# Nanobody swaps against a Verrucomicrobiota SWIB domain protein

The target is a SWIB domain-containing protein from Verrucomicrobiota.

Target sequence: MGEESSQTKTKRQPSAAFSKPVQPDEKLAAIIGHEPLPRTEITRKLWEYIRSHNLQDPAQKTFIKADDKLKEVFDGRDRVNMFEMTKLVFNHVSK

Starting nanobody and first template, numbered sequentially: QVQLQESGGGLVQAGGSLRLSCAASGNIVSIYPMGWYRQAPGKEREFVAAIFSDGSTEYADSVKGRFTISRDNAKNTVYLQMNSLKPEDTAVYYCASTELGYWGQGTQVTVSS

Predicted starting complex, target first:
Amino acid sequence: MGEESSQTKTKRQPSAAFSKPVQPDEKLAAIIGHEPLPRTEITRKLWEYIRSHNLQDPAQKTFIKADDKLKEVFDGRDRVNMFEMTKLVFNHVSK
Amino acid sequence: QVQLQESGGGLVQAGGSLRLSCAASGNIVSIYPMGWYRQAPGKEREFVAAIFSDGSTEYADSVKGRFTISRDNAKNTVYLQMNSLKPEDTAVYYCASTELGYWGQGTQVTVSS
């Protein structure tokens, strides 16, 4: 939706929302650190954490099994699909 | 913003094959999970296949053995090879980087009997 701008006719800057650093709250920061980061970097660090801690469900790899830290980000859920995970994670940032 | 553009949809007879492509405008295919989803008329959008940054894949049960997700990291492109197509595979197919919240506009696949 927001990607349908008139970019072919004018000089276009990268999307500010995509590249703008956001501040992790304490729950998310326990996983990715306290530094404000762009959404892409938060997502990259989150997936590094998921892989390095073997948090994908081996029976269905689109599901993430929460450890203690990630459970705080998942609002107490033990297991979420990756499509819901994005919404849960980005509830734990501020502008 | 990253843009995702699907191509390769069309009309095909049951038992036939199609290959869908999804070109990303940014360098995301090797880094983030990428996936294919579909939505048939009157139904909710459903997961079809995913490829993860380490190259591992996951499929919906309804397509296992018939569909193959793959990628070309140099071209920043994801593919869905669809074999042994059935009328129930008829849907709009979407490419997505759901972890980044980006979706393509979709490509229609219609399988006639």
């Amino acid at each position: 939706m927001g990607e349908e701008s008139s970019q072919t006719k004018t000089k276009r800057q990268p999307s500010a929302a995509f590249s703008k650093p956001v501040q992790p709250d304490e729950k998310l920061a326990a996983i990715i650190g306290h530094e404000p980061l762009p959404r892409t970097e938060i997502t990259r660090k989150l997936w590094e954490y998921i892989r390095s801690h073997n948090l994908q469900d081996p029976a269905q790899k689109t599901f993430i099994k929460a450890d203690d830290k990630l459970k705080e980000v998942f609002d107490g859920r033990d297991r979420v699909n990756m499509f819901e995970m994005t919404k849960l994670v980005f509830n734990h940032v501020s502008k | 913003q990253v843009q995702l553009q699907e191509s390769g949809g069309g009309l095909v007879q049951a038992g036939g094959s199609l290959r869908l492509s999804c070109a990303a405008s940014g360098n995301i295919v090797s880094i983030y999970p990428m996936g294919w989803y579909r939505q048939a008329p009157g139904k909710e959008r459903e997961f079809v296949a995913a490829i993860f940054s380490d190259g591992s894949t996951e499929y919906a049960d309804s397509v296992k053995g018939r569909f193959t997700i793959s990628r070309d990291n140099a071209k920043n492109t994801v593919y869905l090879q669809m074999n042994s197509l059935k009328p129930e595979d008829t849907a709009v197919y979407y490419c997505a980087s759901t972890e980044l919240g980006y979706w393509g506009q979709g490509t229609q696949v219609t399988v006639s009997s």

All structures and changes in binding are computed predictions, and none has been checked by measurement.

## p.Ser53Leu + p.Glu99Tyr

Binder Ser53, in CDR2, grazes target Arg51. Binder Glu99, in CDR3, lies against target Trp47 and Met82 and hydrogen-bonds to Thr86. After these swaps, the binder shows a large predicted loss in affinity relative to the template. No reliable pose emerges. Tyrosine may be too bulky for this site, though either swap could be responsible.

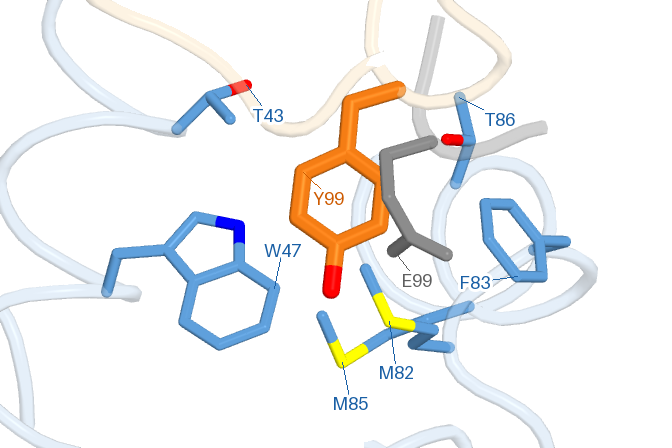
p.Glu99Tyr near target Trp47, Met82 and Thr86, with the old side chain gray, the new one orange and target residues blue. Here and below, any dashes link polar atoms that lie close in one sampled model; some don't hold up in repeat predictions, and the text doesn't count them.

## p.Tyr102Leu

Tyr102, in CDR3, only brushes target Phe18. The leucine mutant is modelled as a far worse binder than the template. Its placement is uncertain, and so faint a contact does not explain the loss. The ring may instead support the binder's own loop.

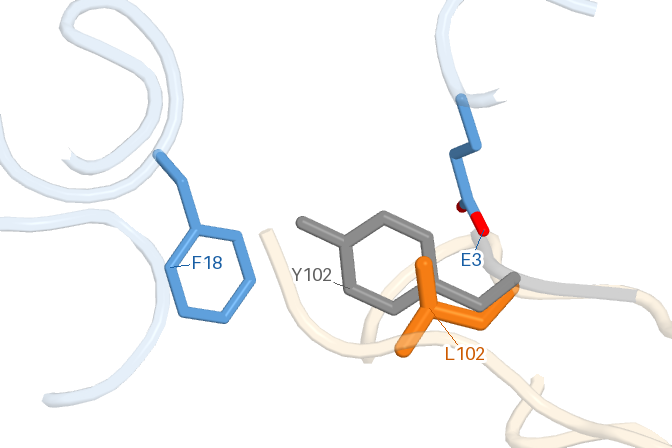
p.Tyr102Leu overlaid on the template's pose, beside target Glu3 and Phe18.

## p.Thr98Phe + p.Tyr102Trp

Both swaps enlarge CDR3 residues: Thr98 rests on target Phe83, and Tyr102 skims target Phe18. With both in place, the nanobody is expected to bind far worse than the template. It finds no convincing pose, perhaps because the larger rings crowd the loop.

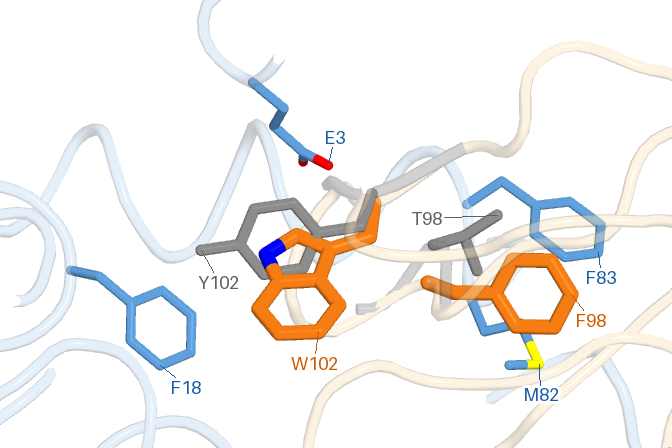
p.Thr98Phe + p.Tyr102Trp overlaid on the template's pose, with target Phe18, Met82 and Phe83.

## p.Glu99Arg

This swap reverses the charge of binder Glu99, which meets target Trp47, Met82 and Thr86. The mutant is a much weaker predicted hit than the template. Its contacts cannot be assigned, but a long, positive side chain probably fits poorly in this largely hydrophobic patch.

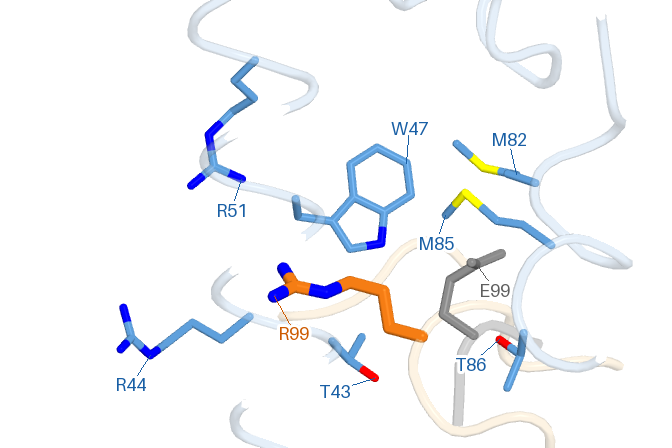
p.Glu99Arg among target Arg44, Trp47, Arg51, Met82 and Thr86.

## p.Pro33Leu + p.Glu99Ser

Pro33 in CDR1 and Glu99 in CDR3 both touch target Trp47 and Met82. The binder carrying these swaps is predicted to underperform the template. With no dependable pose, the two effects cannot be separated. Losing proline's rigidity could mask whatever a smaller residue does at position 99.

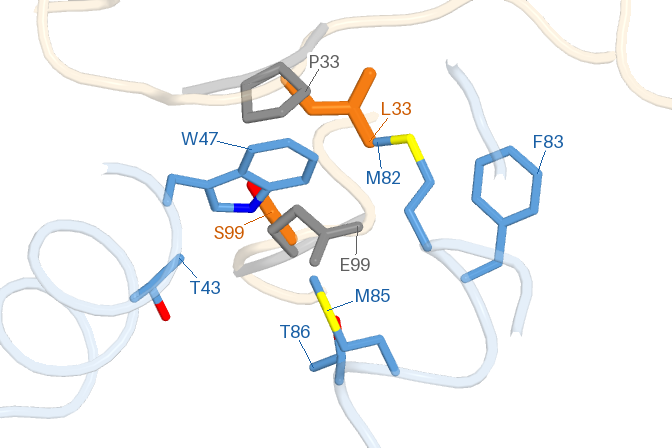
p.Pro33Leu + p.Glu99Ser overlaid on the template's pose, near target Trp47, Met82 and Thr86.

## p.Tyr32Arg + p.Ala50Pro

Tyr32, in CDR1, lies along target Thr40, Thr43 and Arg44 and hydrogen-bonds to the Thr40 backbone. Ala50, in CDR2, makes no lasting target contact. Together, the swaps leave predicted affinity severely compromised relative to the template. The pose is unresolved. Arginine may be repelled by target Arg44, and proline may distort the binder's strand.

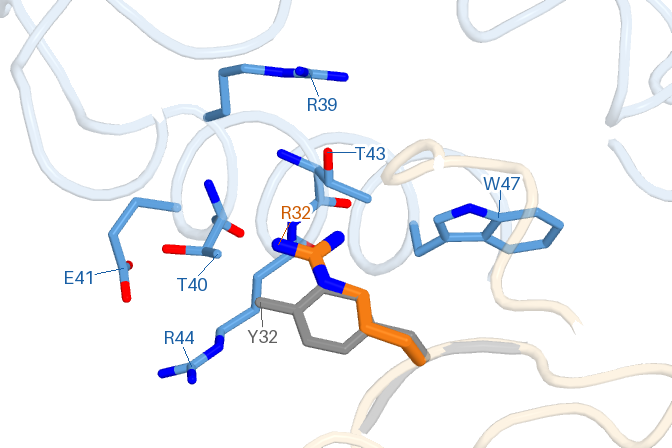
p.Tyr32Arg overlaid on the template's pose, against target Thr40, Thr43 and Arg44.

## p.Phe52Val

Phe52, in CDR2, nestles among target Trp47, Lys61, Thr62 and Met82. After the swap, computed affinity falls far below the template's. No trustworthy pose results. Valine is still hydrophobic but probably too short to span the surfaces that the ring covers.

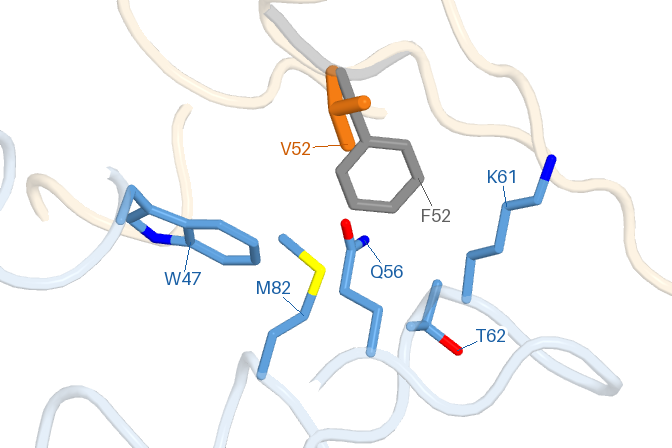
p.Phe52Val overlaid on the template's pose, among target Trp47, Lys61, Thr62 and Met82.

## p.Glu58Leu

Glu58, in CDR2, touches Gln60 and Thr62 in a target loop and hydrogen-bonds to its backbone at Lys61. The mutant is predicted to be a far poorer binder than the template. It cannot be placed reliably. Leucine's side chain accepts no hydrogen bonds, which likely costs the binder its hold on this loop.

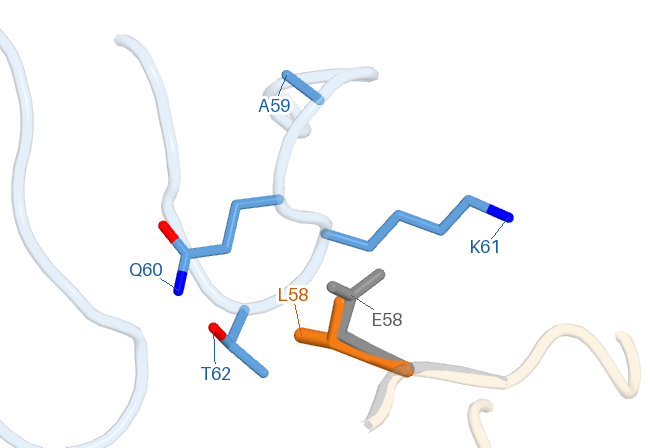
p.Glu58Leu overlaid on the template's pose, beside target Gln60, Lys61 and Thr62.

## p.Pro33Leu + p.Tyr102Trp

Binder Pro33 sits against target Trp47 and Met82, while binder Tyr102 just reaches target Phe18. With these swaps in place, binding is expected to be worse than the template's.

Leu33 keeps both partners, Trp102 has no stable one, and the pose moves. Binder Tyr32 gains target Arg51 and Gln56 but loses its hydrogen bond to Thr40. Binder Asp54 forms a salt bridge with target Lys61, while binder Gln1 and Ile31 leave target Ser15 and Arg44. The new contacts apparently fail to repay the old ones.

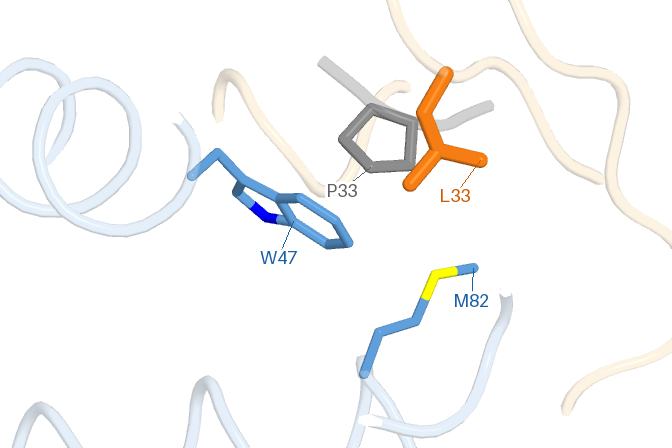
p.Pro33Leu against target Trp47 and Met82.

## p.Tyr32Ser + p.Tyr102Leu

Two binder rings are removed: Tyr32, on target Thr40, Thr43 and Arg44, and Tyr102, at the edge of target Phe18. The mutant is a weaker computed hit than the template. Its pose is uncertain. Serine retains a hydroxyl but probably lacks the reach to use it here, and Leu102 is already unfavorable alone.

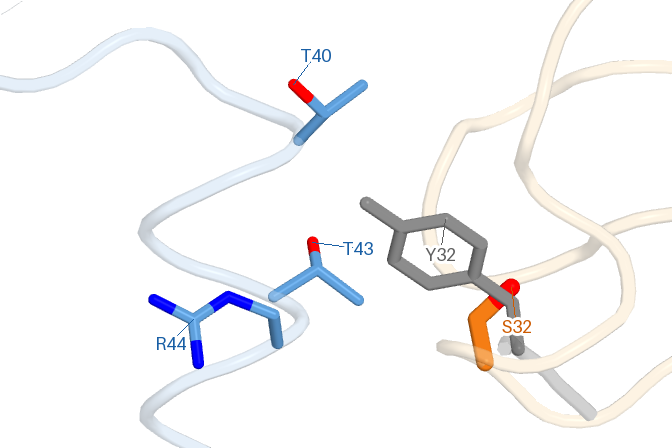
p.Tyr32Ser beside target Thr40, Thr43 and Arg44.

## p.Phe52Leu + p.Ser53Asp

In CDR2, Phe52 contacts target Trp47, Lys61, Thr62 and Met82, and Ser53 lightly meets target Arg51. Carrying both swaps, the binder is predicted to fall far short of the template. No clear pose supports a salt bridge from Asp53 to target Arg51. As with valine, losing the ring at position 52 is a plausible cause, though it is not isolated here.

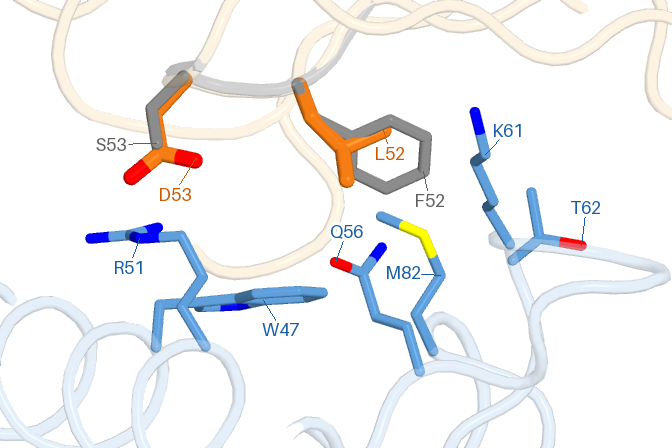
p.Phe52Leu + p.Ser53Asp overlaid on the template's pose, near target Trp47, Arg51 and Lys61.

## p.Tyr32Ser + p.Tyr102Met

Binder Tyr32, hydrogen-bonded to target Thr40, becomes serine, and binder Tyr102, near target Phe18, becomes methionine. These swaps give a modelled affinity far below the template's. The contacts are unresolved, but flexible methionine seems no remedy for the loss of both rings.

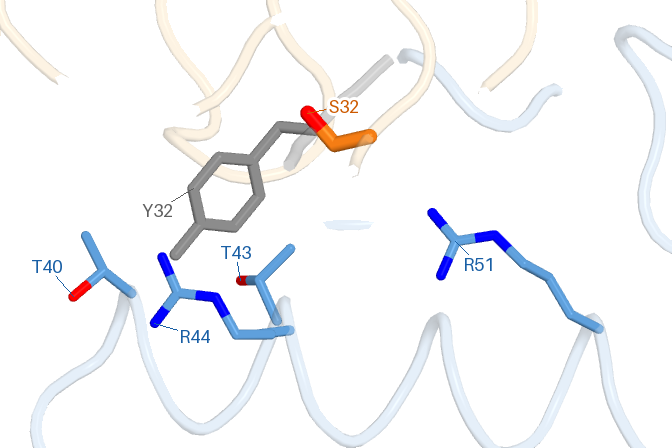
p.Tyr32Ser with target Thr40, Thr43, Arg44 and Arg51.

## p.Glu99Ala

This swap trims binder Glu99 to a methyl group, removing the part that reaches target Trp47, Met82 and Thr86. The binder shows a predicted gain in affinity over the template.

The Ala99 backbone hydrogen-bonds to target Thr43, while binder Gln1 loses target Ser15. Holding a charge against hydrophobic residues may cost more than glutamate's hydrogen bond returns. Given the tyrosine and arginine mutants, small size probably matters too. This mutant becomes the template.

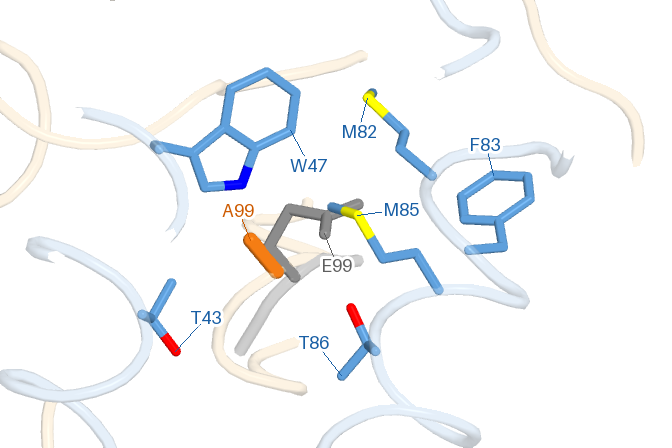
p.Glu99Ala among target Thr43, Trp47, Met82 and Thr86.

## p.Thr98Asn + p.Ala99Phe

Binder Thr98 rests on target Phe83, and the backbones of Thr98 and Ala99 hydrogen-bond to target Thr86 and Thr43, respectively. The mutant is modelled as a much worse binder than the template.

Asn98 touches target Met82, and Phe99 presses into target Trp47, Ile50, Met82 and Met85. The binder shifts: its Gln1 regains target Ser15, its Ser53 bonds to target Trp47, and its Glu58 leaves target Thr62. Bulk at position 99 may displace the binder even when the side chain is hydrophobic.

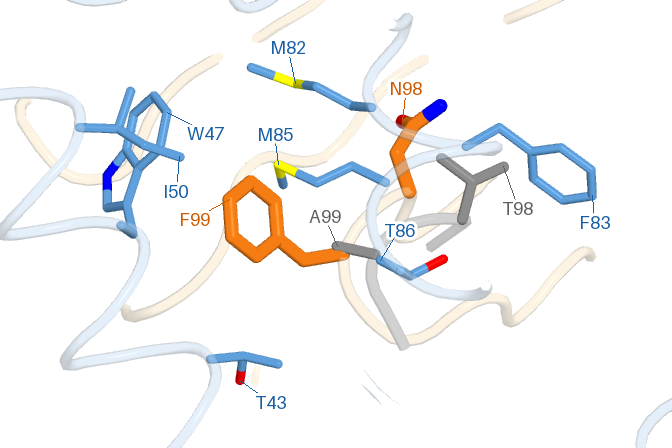
p.Thr98Asn + p.Ala99Phe near target Trp47, Ile50, Met82 and Met85.

## p.Thr98Asn + p.Gly101Asn

In CDR3, Thr98 meets target Phe83 and Thr86, whereas Gly101 has no persistent partner. With both asparagines in place, the nanobody is expected to bind better than the template.

Asn98 lies against target Trp47 and Met82, hydrogen-bonding to Trp47, Thr86 and the Met82 backbone. Asn101 bonds to target Thr86 and the Phe83 backbone. Binder Phe52 and Glu58 lose target Met82 and Thr62, respectively. Compact, neutral amides seem to satisfy the polar groups in this hydrophobic patch, although neither swap is tested alone. Both join the template.

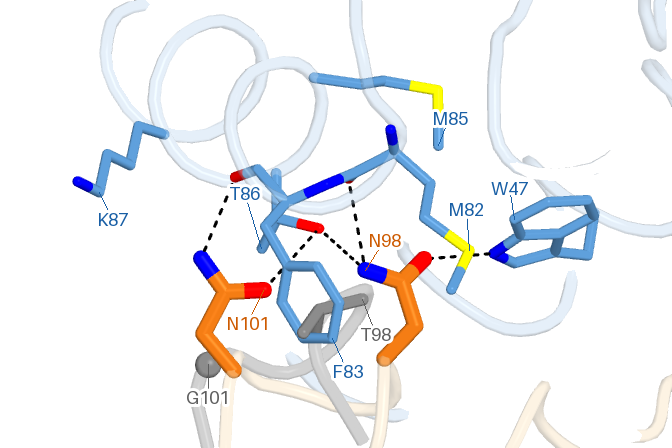
p.Thr98Asn + p.Gly101Asn with target Trp47, Met82, Phe83 and Thr86, the old binder overlaid on the new pose.

## p.Glu58Asp + p.Leu100Pro

Binder Glu58 now touches target Gln60 and Lys61, and Leu100 in CDR3 meets target Phe18, Arg39, Thr40 and Phe90. The mutant is a stronger predicted hit than the template.

Asp58 keeps both partners and hydrogen-bonds to the target's Lys61 backbone. Pro100 settles among target Phe18, Thr43, Thr86 and Phe90. Binder Asn98 trades packing against target Trp47 for Phe83, while Ala99 and Asn101 lose their bonds to target Thr43 and Phe83. Proline may steady CDR3, or the shorter acid may suit the target loop better. Both swaps are carried forward.

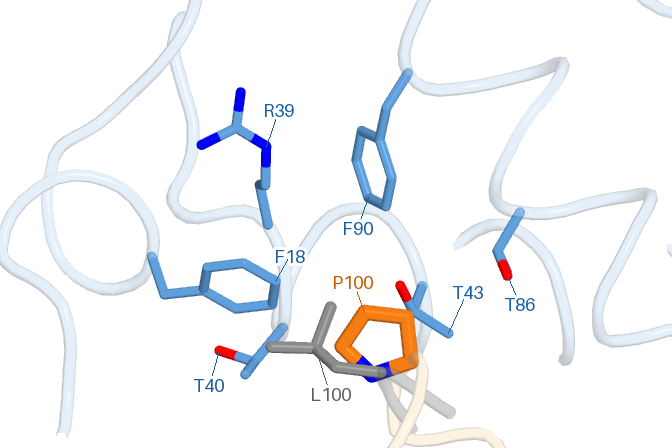
p.Leu100Pro among target Phe18, Thr43, Thr86 and Phe90.

## p.Ile31Gln + p.Phe52Leu

Ile31, in CDR1, leans on target Arg44, and binder Phe52 covers target Trp47, Lys61 and Thr62. Introduced into the template, these swaps sharply reduce predicted affinity. No credible pose remains. The result again fits a need for the ring at position 52, though polar Gln31 may contribute.

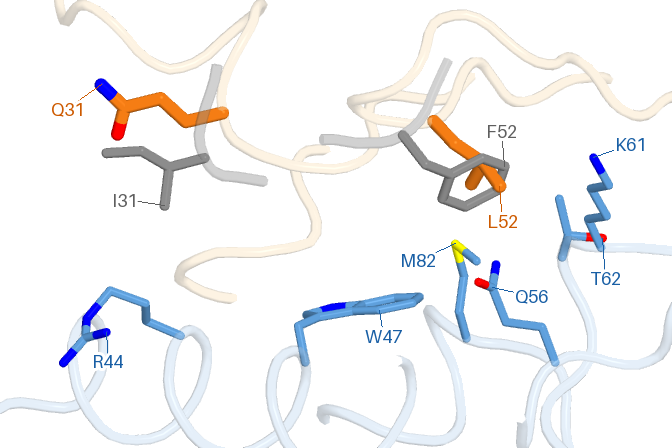
p.Ile31Gln + p.Phe52Leu near target Arg44, Trp47, Lys61 and Thr62.

## p.Ser53Glu + p.Asn101Met

In this template, binder Ser53 hydrogen-bonds to target Arg51, and binder Asn101 only grazes target Phe83. After the swaps, the binder shows a large computed loss in affinity.

Yet Glu53 forms a salt bridge with target Arg51, Met101 lies on target Phe83 and Thr86, and Asn98 regains packing against target Trp47. These contacts do not explain the loss.

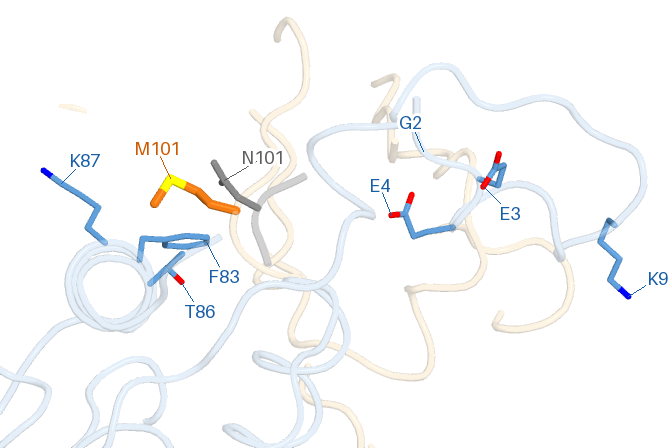
p.Asn101Met beside target Phe83, Thr86 and Lys87.

## p.Ser53Lys + p.Tyr102Arg

Positive charges replace binder Ser53, bonded to target Arg51, and binder Tyr102, which skims target Phe18 and Thr40. The mutant is predicted to be a worse binder than the template.

Neither new side chain holds a contact, and the pose changes. Binder Pro100 slides from target Thr43 and Thr86 to Thr40, while binder Asn101 regains its bond to the target's Phe83 backbone. Repulsion between Lys53 and target Arg51, loss of the Tyr102 ring, or both may be responsible.

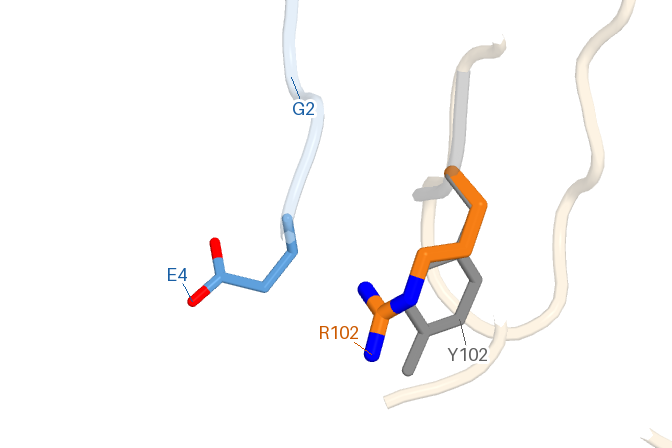
p.Tyr102Arg near target Gly2 and Glu4, the old binder overlaid on the new pose.

## p.Glu58Asp + p.Thr98Asn + p.Glu99Ala + p.Leu100Pro + p.Gly101Asn

The best design carries these five swaps. It is predicted to bind far better than the starting nanobody, with a confidently modelled interface.

Final sequence: QVQLQESGGGLVQAGGSLRLSCAASGNIVSIYPMGWYRQAPGKEREFVAAIFSDGSTDYADSVKGRFTISRDNAKNTVYLQMNSLKPEDTAVYYCASNAPNYWGQGTQVTVSS

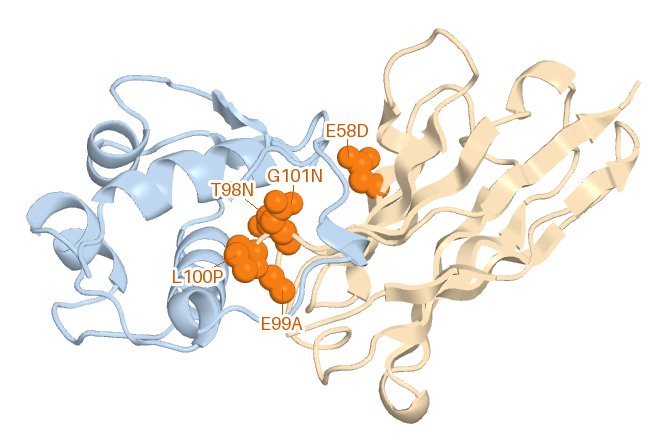
The final complex, with the target pale blue, the binder pale orange and side chains that differ from the start as orange spheres.

## What the predictions favor

In CDR1 and CDR2, the predictions favor keeping the rings: Tyr32 on the target helix at Thr40, Thr43 and Arg44, Pro33 on target Trp47 and Met82, and Phe52 between target Trp47 and the Lys61 loop. Of these, only Phe52 is tested alone. Binder position 58 prefers a hydrogen-bond acceptor, here a short acid, for that loop's backbone, and small, polar Ser53 suits target Arg51.

In CDR3, they favor compact, uncharged residues: Asn98 to bond with target Trp47 and the Met82 backbone, alanine at 99, Pro100 against target Phe18 and Phe90, and asparagine at 101. Only the alanine's benefit is isolated. Framework Tyr37 and Trp103 cover target Phe83, and binder Tyr102 is best retained despite its faint contact.

The predictions disfavor bulk or charge at binder position 99, aliphatic replacements at 52 or 58, and replacing either tyrosine at 32 or 102. Larger side chains that add contacts, even a salt bridge, are no assurance of better predicted binding.